Scientist: The target is a fungal DUF423-domain-containing protein.

Target sequence: MASPFWLTGTLLGASSVAFGAFGAHGLKSRGLAPEKIASWQTAAHYQLVHSVALLVAEQAAPKNVWAKSLFTAGITMFSGSIYLLTLDGQTFKPLGPVTPVGGLCLIAGWLALAFGSRGRVVGL

Starting nanobody, numbered sequentially along the chain: QLQLVESGGGLVQPGGSLRLSCAASGFGFEFFTMAWVRQPHGKGLEYIATISGLGGSTWYSDSVKGRFTISRDNAKNTLYLQMNSLKPEDTAMYYCARLYDYDDELGIAYKGQGTQVTVSS

The predicted pose of the binder on its target:
């Protein structure tokens, strides 16, 4: 049975490709401003990169729950808030501060992976 | 091609009601804040109501608050304005407008041809 973090990482990776395609084609054809499309694409790119980081953490440092949790929370907060703000920035305006907090979670996830007792590459 | 086509205007007595419609096409309607603006004859444009893309946020000018209701049906790409308790000072050309999608400063990006509303005895 795949671990919850492995499943999470693979599903977030797959959905990031779909969201990236929507940003490149769907949002552009719907007339959104280039700045909004660029933010959406950043959200999709960060989701993809950190889903891979989550998978690496699950394989190489499976006991480092801090790194895995921070990557998961960071993706959800950073990319999720950007997607919602793009869909309806007026309704989801209170999510504005969630984006930078999500970014801090991602940074902390990398640091937890770098310095955690179980964060080293295993079995080289 | 982007189009905004207003309808539903006409002549109505004071205290009456009208419902304006705006058919939108050529863009992703659900992603944009929409507005109704009006222009009394010989005067400048006045913003009267706005509604966010998913409909979660609305704004009304003080001159119409409580009497007018803005709504949208994203499945039909249609913007609505229900105008109740109409007054002679509401007489104007009413325009459907798409606002800048990242600017809450009431910047009009596109405006339709308008529909005339006349409130008189």

All structures and outcomes here are computed, not measured.

In the first trial, is the binder edit G28→E likely to harm binding?

Colleague: Yes, it is likely very harmful. Binder G28 makes a backbone-to-backbone hydrogen bond with target R30, and with glutamate there, no reliable complex is predicted. The starting design remains the template, the best design so far, on which each new edit is made.

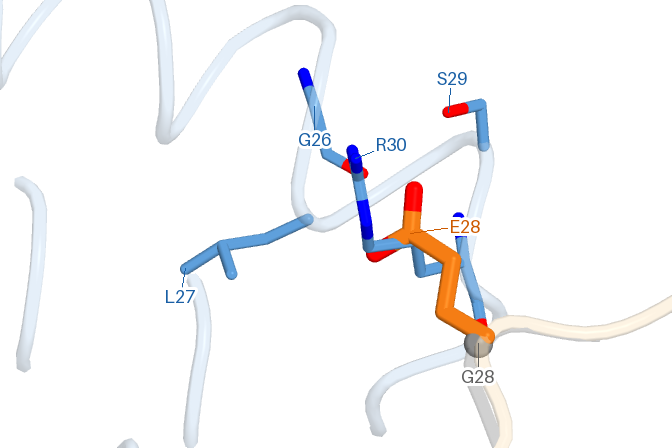
G28→E overlaid on the earlier pose near target L27, S29 and R30, with the old side chain gray, the new one orange and target residues blue. In every panel, a dashed line is a polar contact in that particular model; the text follows the consensus of the predictions, so the two can differ.

Scientist: Could S52→I give the binder a tighter predicted hold?

Colleague: No, the modelled hold is far looser. Binder S52 hydrogen-bonds to target D88 and T91 and rests against Q90. Isoleucine is bulkier and has no hydroxyl, which may be why the variant finds no convincing placement.

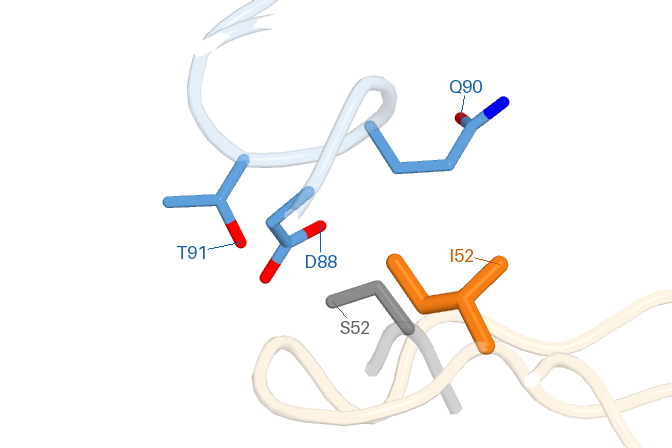
S52→I beside target D88, Q90 and T91.

Scientist: Is predicted binding enhanced by G28→A?

Colleague: No, it is predicted to fall sharply, with no dependable docking. Since even a methyl group is poorly tolerated, the backbone bond to target R30 may rely on glycine's small size or the unusual backbone angles it allows.

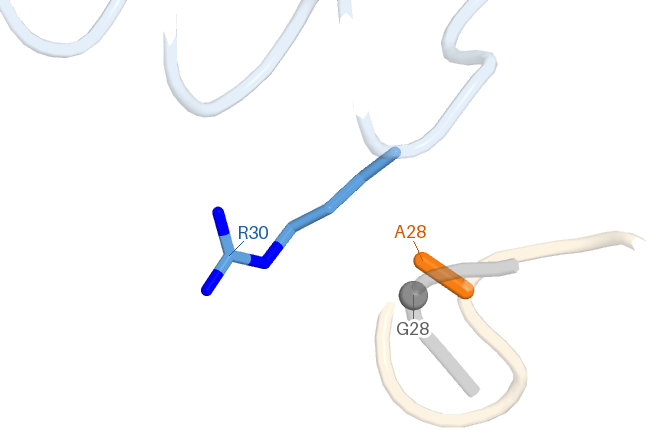
G28→A next to target R30.

Scientist: Is F32→Y + T33→N + M34→S expected to be neutral for binding?

Colleague: No, it is predicted to be highly detrimental. Binder F32 lies against target G31 and L32, binder T33 grazes target Q90, and binder M34 has no stable contact. The variant cannot be placed with confidence. Disturbed packing or an altered loop shape could be responsible, but no single edit can be blamed.

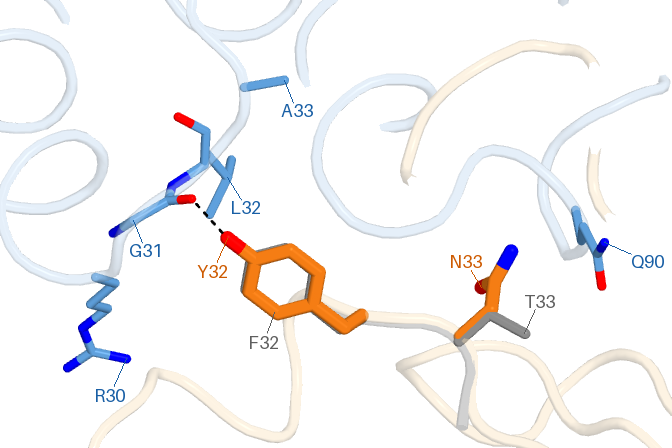
F32→Y and T33→N with target G31, L32 and Q90.

Scientist: What's the computed verdict on D101→Y?

Colleague: Unfavorable, with much weaker binding predicted. Binder D101 only brushes target K36, yet the variant has no well-defined binding position. Losing a negative charge near that lysine, or adding a large ring, might matter, but so faint a contact doesn't explain the drop.

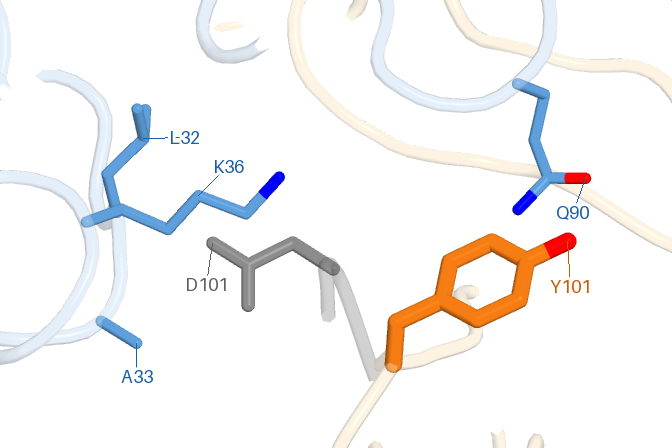
D101→Y overlaid on the earlier pose near target L32, A33, K36 and Q90.

Scientist: Is G53→A likely to be harmful?

Colleague: No, it is likely beneficial, and this variant becomes the template. Binder G53 hardly reaches target D88, whereas alanine packs against it and makes a backbone hydrogen bond to it. Binder S57 also gains a backbone hydrogen bond to target T91, although binder D104 loses its salt bridge with target K93. The methyl group plausibly seats this loop more snugly.

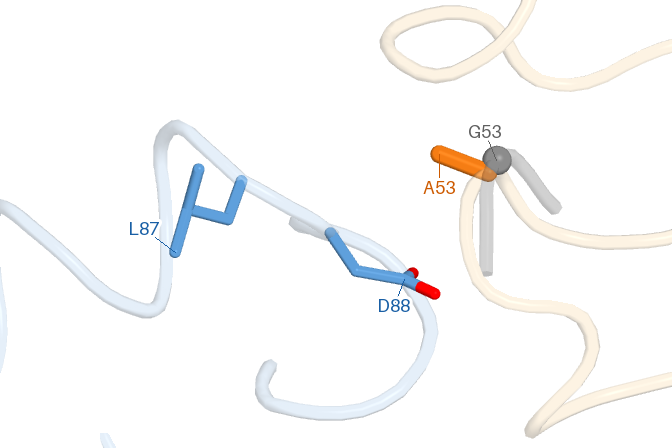
G53→A beside target L87 and D88.

Scientist: Could S52→G + G55→R + D103→I tighten the modelled hold?

Colleague: No, a far looser hold is predicted, and no trustworthy complex emerges. Binder G55 and D103 only skim target D88 and K93, respectively, while binder S52 hydrogen-bonds to target D88 and T91. Removing that serine is a reasonable suspect, given the isoleucine result, though this trial doesn't isolate it.

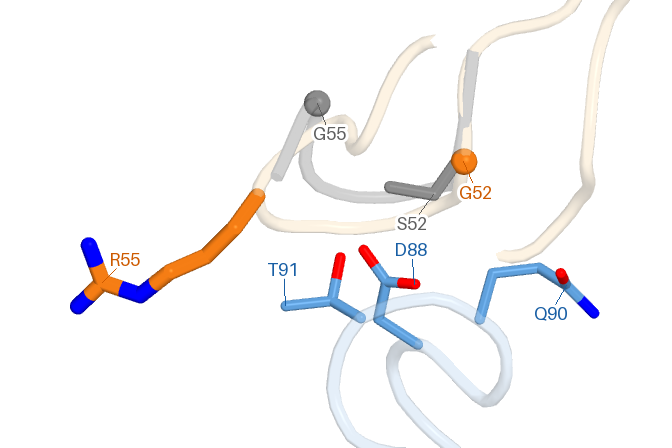
S52→G and G55→R overlaid on the earlier pose near target D88, Q90 and T91.

Scientist: Does G56→L enhance predicted binding?

Colleague: Yes, predicted binding improves, and L56 joins A53 in the template. The glycine makes only glancing contact with target D88 and T91, while leucine packs against T91, plausibly covering its methyl group. Binder T33 now rests on target Q90, and binder S57 bonds to target T91 through its side chain instead of by a backbone bond. These gains apparently outweigh losing binder F32's contact with target G31 and binder A53's backbone bond to target D88.

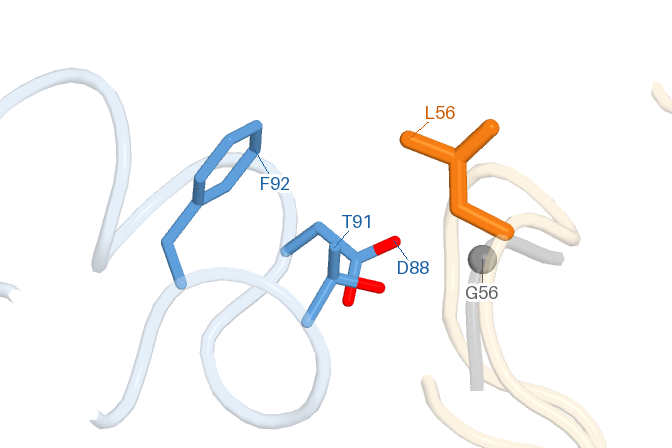
G56→L with target D88, T91 and F92.

Scientist: Is F31→Y + S57→N + R98→H predicted to be a neutral change?

Colleague: No, it comes out as detrimental. Binder F31 nestles among target F22, L27, R30, L32 and L87. Tyrosine loses the F22 contact, perhaps because its hydroxyl suits this largely hydrophobic patch poorly. Binder N57 loses the hydrogen bond to target T91, and binder H98 loses arginine's faint contact with target G31. Binder A53 regains its backbone bond to target D88 and binder L54 reaches target F92, but the template stays.

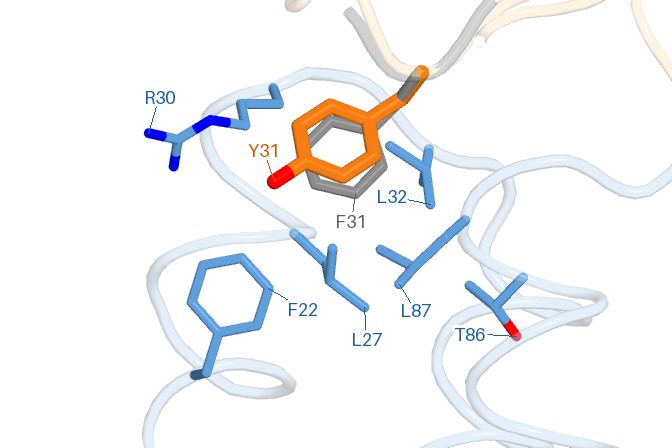
F31→Y among target F22, L27, R30, L32 and L87.

Scientist: What's the predicted verdict on F31→Y + S57→N + D104→F?

Colleague: Unfavorable, with weaker binding expected. Binder Y31 again misses target F22, and binder N57 touches target T91 without a hydrogen bond. Binder F104 keeps the aspartate's packing against target K93 but loses its backbone hydrogen bond there. The same gains appear at binder A53 and L54. The edits shared with the previous trial may explain both results, but their effects can't be separated.

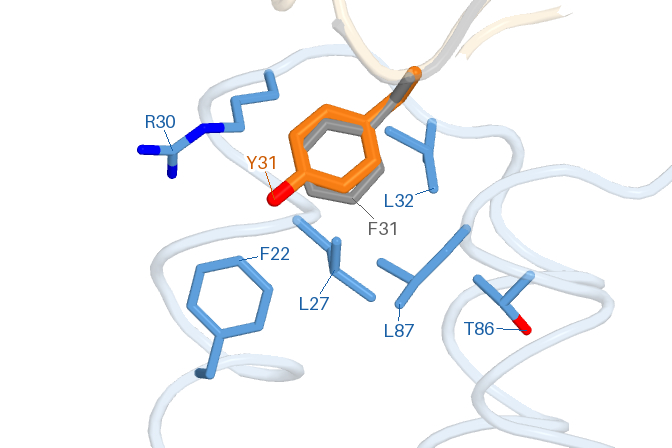
F31→Y in this combination, with target F22, L27, R30, L32 and L87.

Scientist: Is S52→H likely to hurt binding?

Colleague: Yes, likely severely. The serine's hydrogen bonds to target D88 and T91 give way to an uncertain placement of the whole binder. Histidine can form hydrogen bonds too, so this position probably needs serine's size and geometry as well as its polarity.

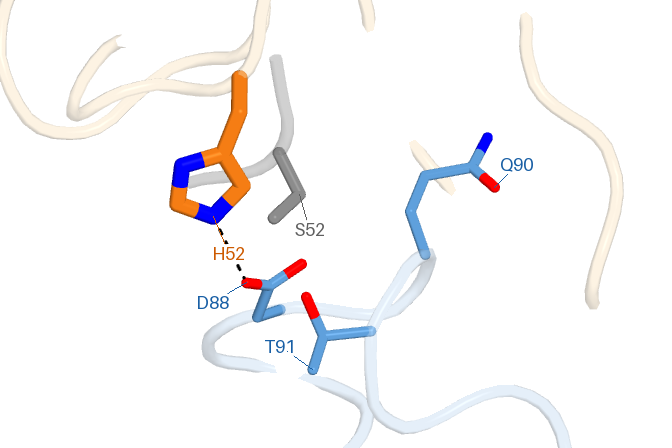
S52→H near target D88, Q90 and T91.

Scientist: Could S57→T give a tighter hold in the predictions?

Colleague: No, the predicted hold stays similar, so the template keeps serine. Both side chains carry a hydroxyl and hydrogen-bond to target T91, and the extra methyl group seems to add little.

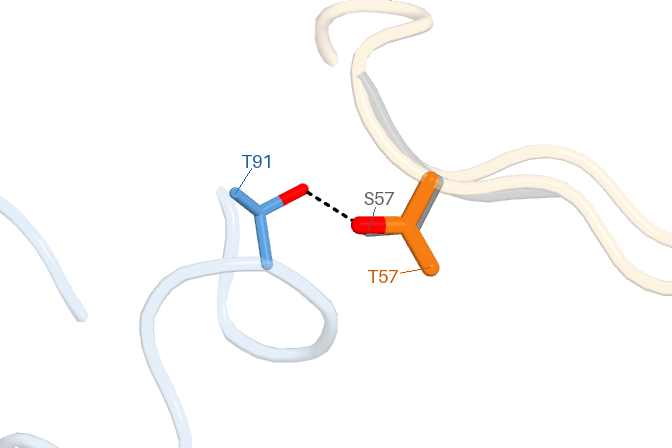
S57→T next to target T91.

Scientist: Is modelled binding enhanced by A53→N?

Colleague: No, it is predicted to be essentially unaltered. Asparagine keeps alanine's packing against target D88, and also touches target L87 and hydrogen-bonds to its backbone. Meanwhile binder T33 loses its contact with target Q90, so the changes may cancel. Alanine stays in the template.

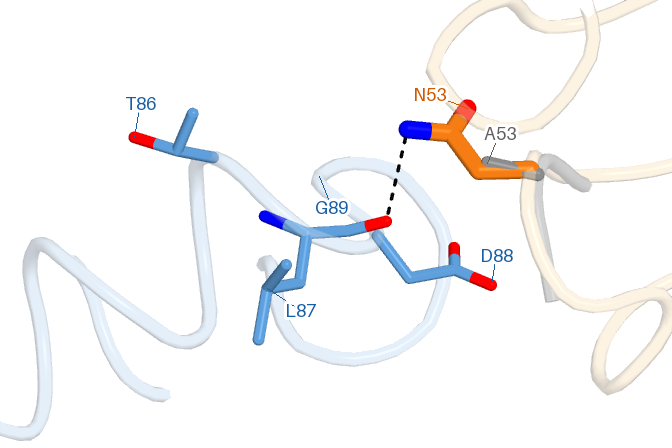
A53→N with target T86, L87, D88 and G89.

Scientist: Would F31→K + D104→N + L106→I be expected to be neutral?

Colleague: No, it is predicted to be very damaging, leaving no credible bound arrangement. In the template, binder D104 packs against target K93 with a backbone hydrogen bond, and binder L106 just grazes target Q90. Their replacements are fairly conservative, so I suspect the lysine, which swaps the ring facing target F22, L27 and L87 for a charged chain. That remains an inference, since the edits come together.

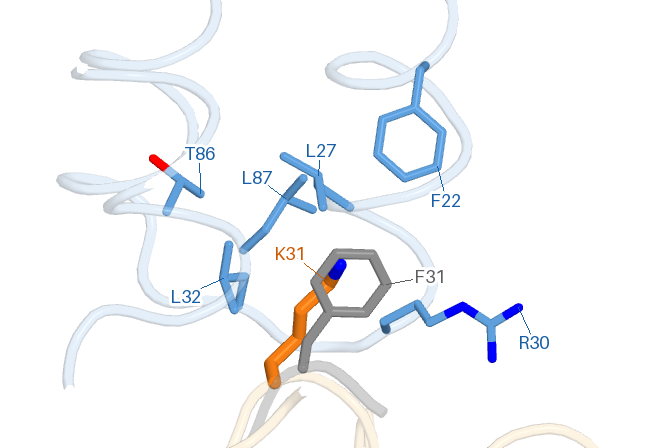
F31→K among target F22, L27, R30, L32 and L87.

Scientist: What's the computed verdict on G28→E in the current template?

Colleague: Unfavorable, with far weaker predicted binding. This time there is a pose to inspect. Glutamate leans against target R30, but glycine's backbone hydrogen bond to that residue is gone, as is binder T33's contact with target Q90. No salt bridge takes its place, so an opposite charge nearby seems a poor substitute for the backbone fit.

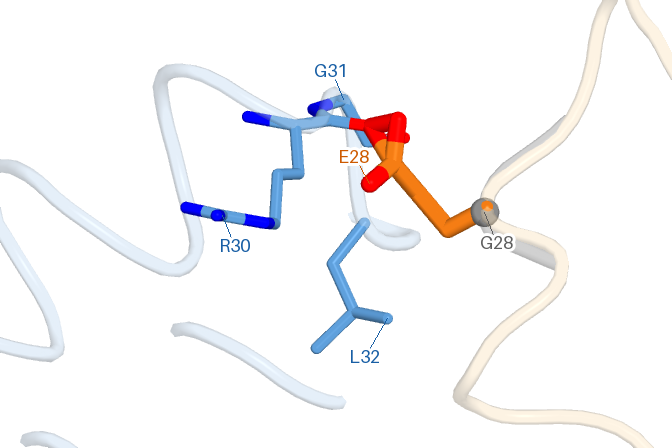
G28→E near target R30, G31 and L32, with the old binder overlaid on the new pose.

Scientist: Is S57→R + Y100→E + A109→D likely to harm binding?

Colleague: No, it is likely beneficial, and all three edits enter the template. Binder Y100 has no lasting target contact, whereas glutamate forms a salt bridge with target K36. Binder R57 trades the hydrogen bond to target T91 for packing against it, and binder position 109 makes no steady contact before or after. Binder A53 recovers its backbone bond to target D88, and binder L54 meets target F92. The new charge pair is an appealing explanation, but no variant tests it alone.

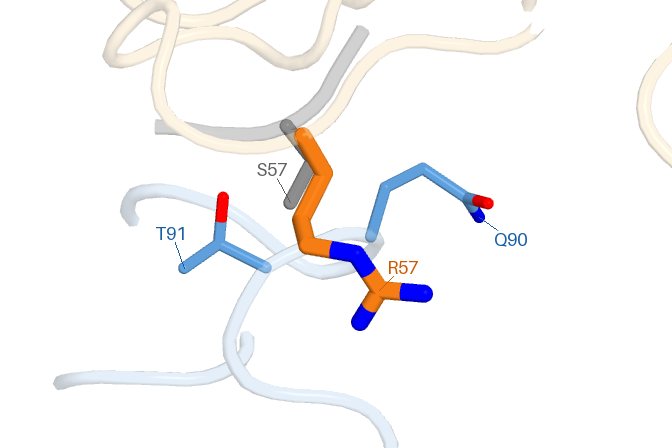
S57→R beside target Q90 and T91.

Scientist: Could F31→V + T33→D + R57→T strengthen the predicted hold?

Colleague: No, a looser hold is predicted, so the template stands. Valine keeps target R30 and L32 but loses the ring's contacts with F22, L27 and L87. Binder D33 gives up packing against target Q90 and brings a negative charge close to target D88. Binder A53 loses its contacts with that aspartate, and binder L54 leaves target F92. Binder T57 adds a hydrogen bond to target T91 and binder F32 regains target G31, but lost packing and charge repulsion probably count for more.

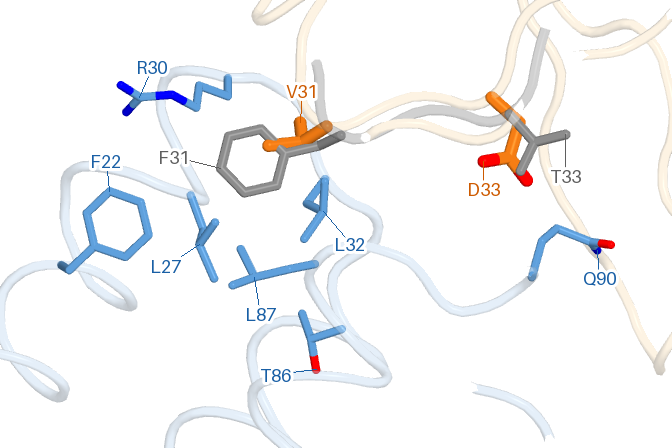
F31→V and T33→D with target F22, L27, R30, L32, L87 and Q90.

Scientist: Which design ranks best overall?

Colleague: The template carrying G53→A + G56→L + S57→R + Y100→E + A109→D. It ranks far above the start, and its interface is predicted with confidence.

Its sequence is: QLQLVESGGGLVQPGGSLRLSCAASGFGFEFFTMAWVRQPHGKGLEYIATISALGLRTWYSDSVKGRFTISRDNAKNTLYLQMNSLKPEDTAMYYCARLEDYDDELGIDYKGQGTQVTVSS

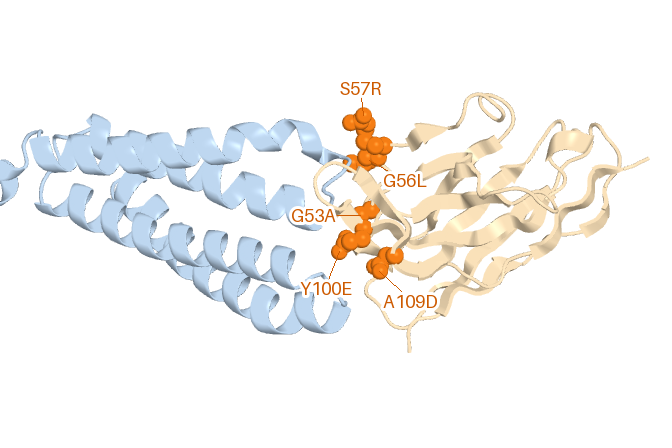
The whole final complex, with the target pale blue, the binder pale orange and side chains that differ from the start as orange spheres.

Scientist: What does this target want from a binder?

Colleague: Around target R30, the predictions favor glycine at binder position 28 for the backbone hydrogen bond, and phenylalanine at 31 to fill the patch formed by target F22, L27, R30, L32 and L87. Position 31 is only ever edited in combination, so that preference is less certain. Alongside, binder E30 forms a salt bridge with target R30, and binder F32 covers target L32.

Around target D88 and T91, they favor serine at binder position 52, alanine or asparagine at 53, and leucine at 56, with binder L54 lying against target D88 and F92. Binder position 57 is more permissive, accepting serine, threonine or, in combination, arginine. The best design also pairs binder E100 with target K36 and sets binder T33 and L106 against target Q90.

The predictions argue against adding a side chain at binder position 28, replacing S52 or putting tyrosine at 101. More tentatively, they disfavor a smaller or more polar residue at 31, and a negative charge at 33, close to target D88.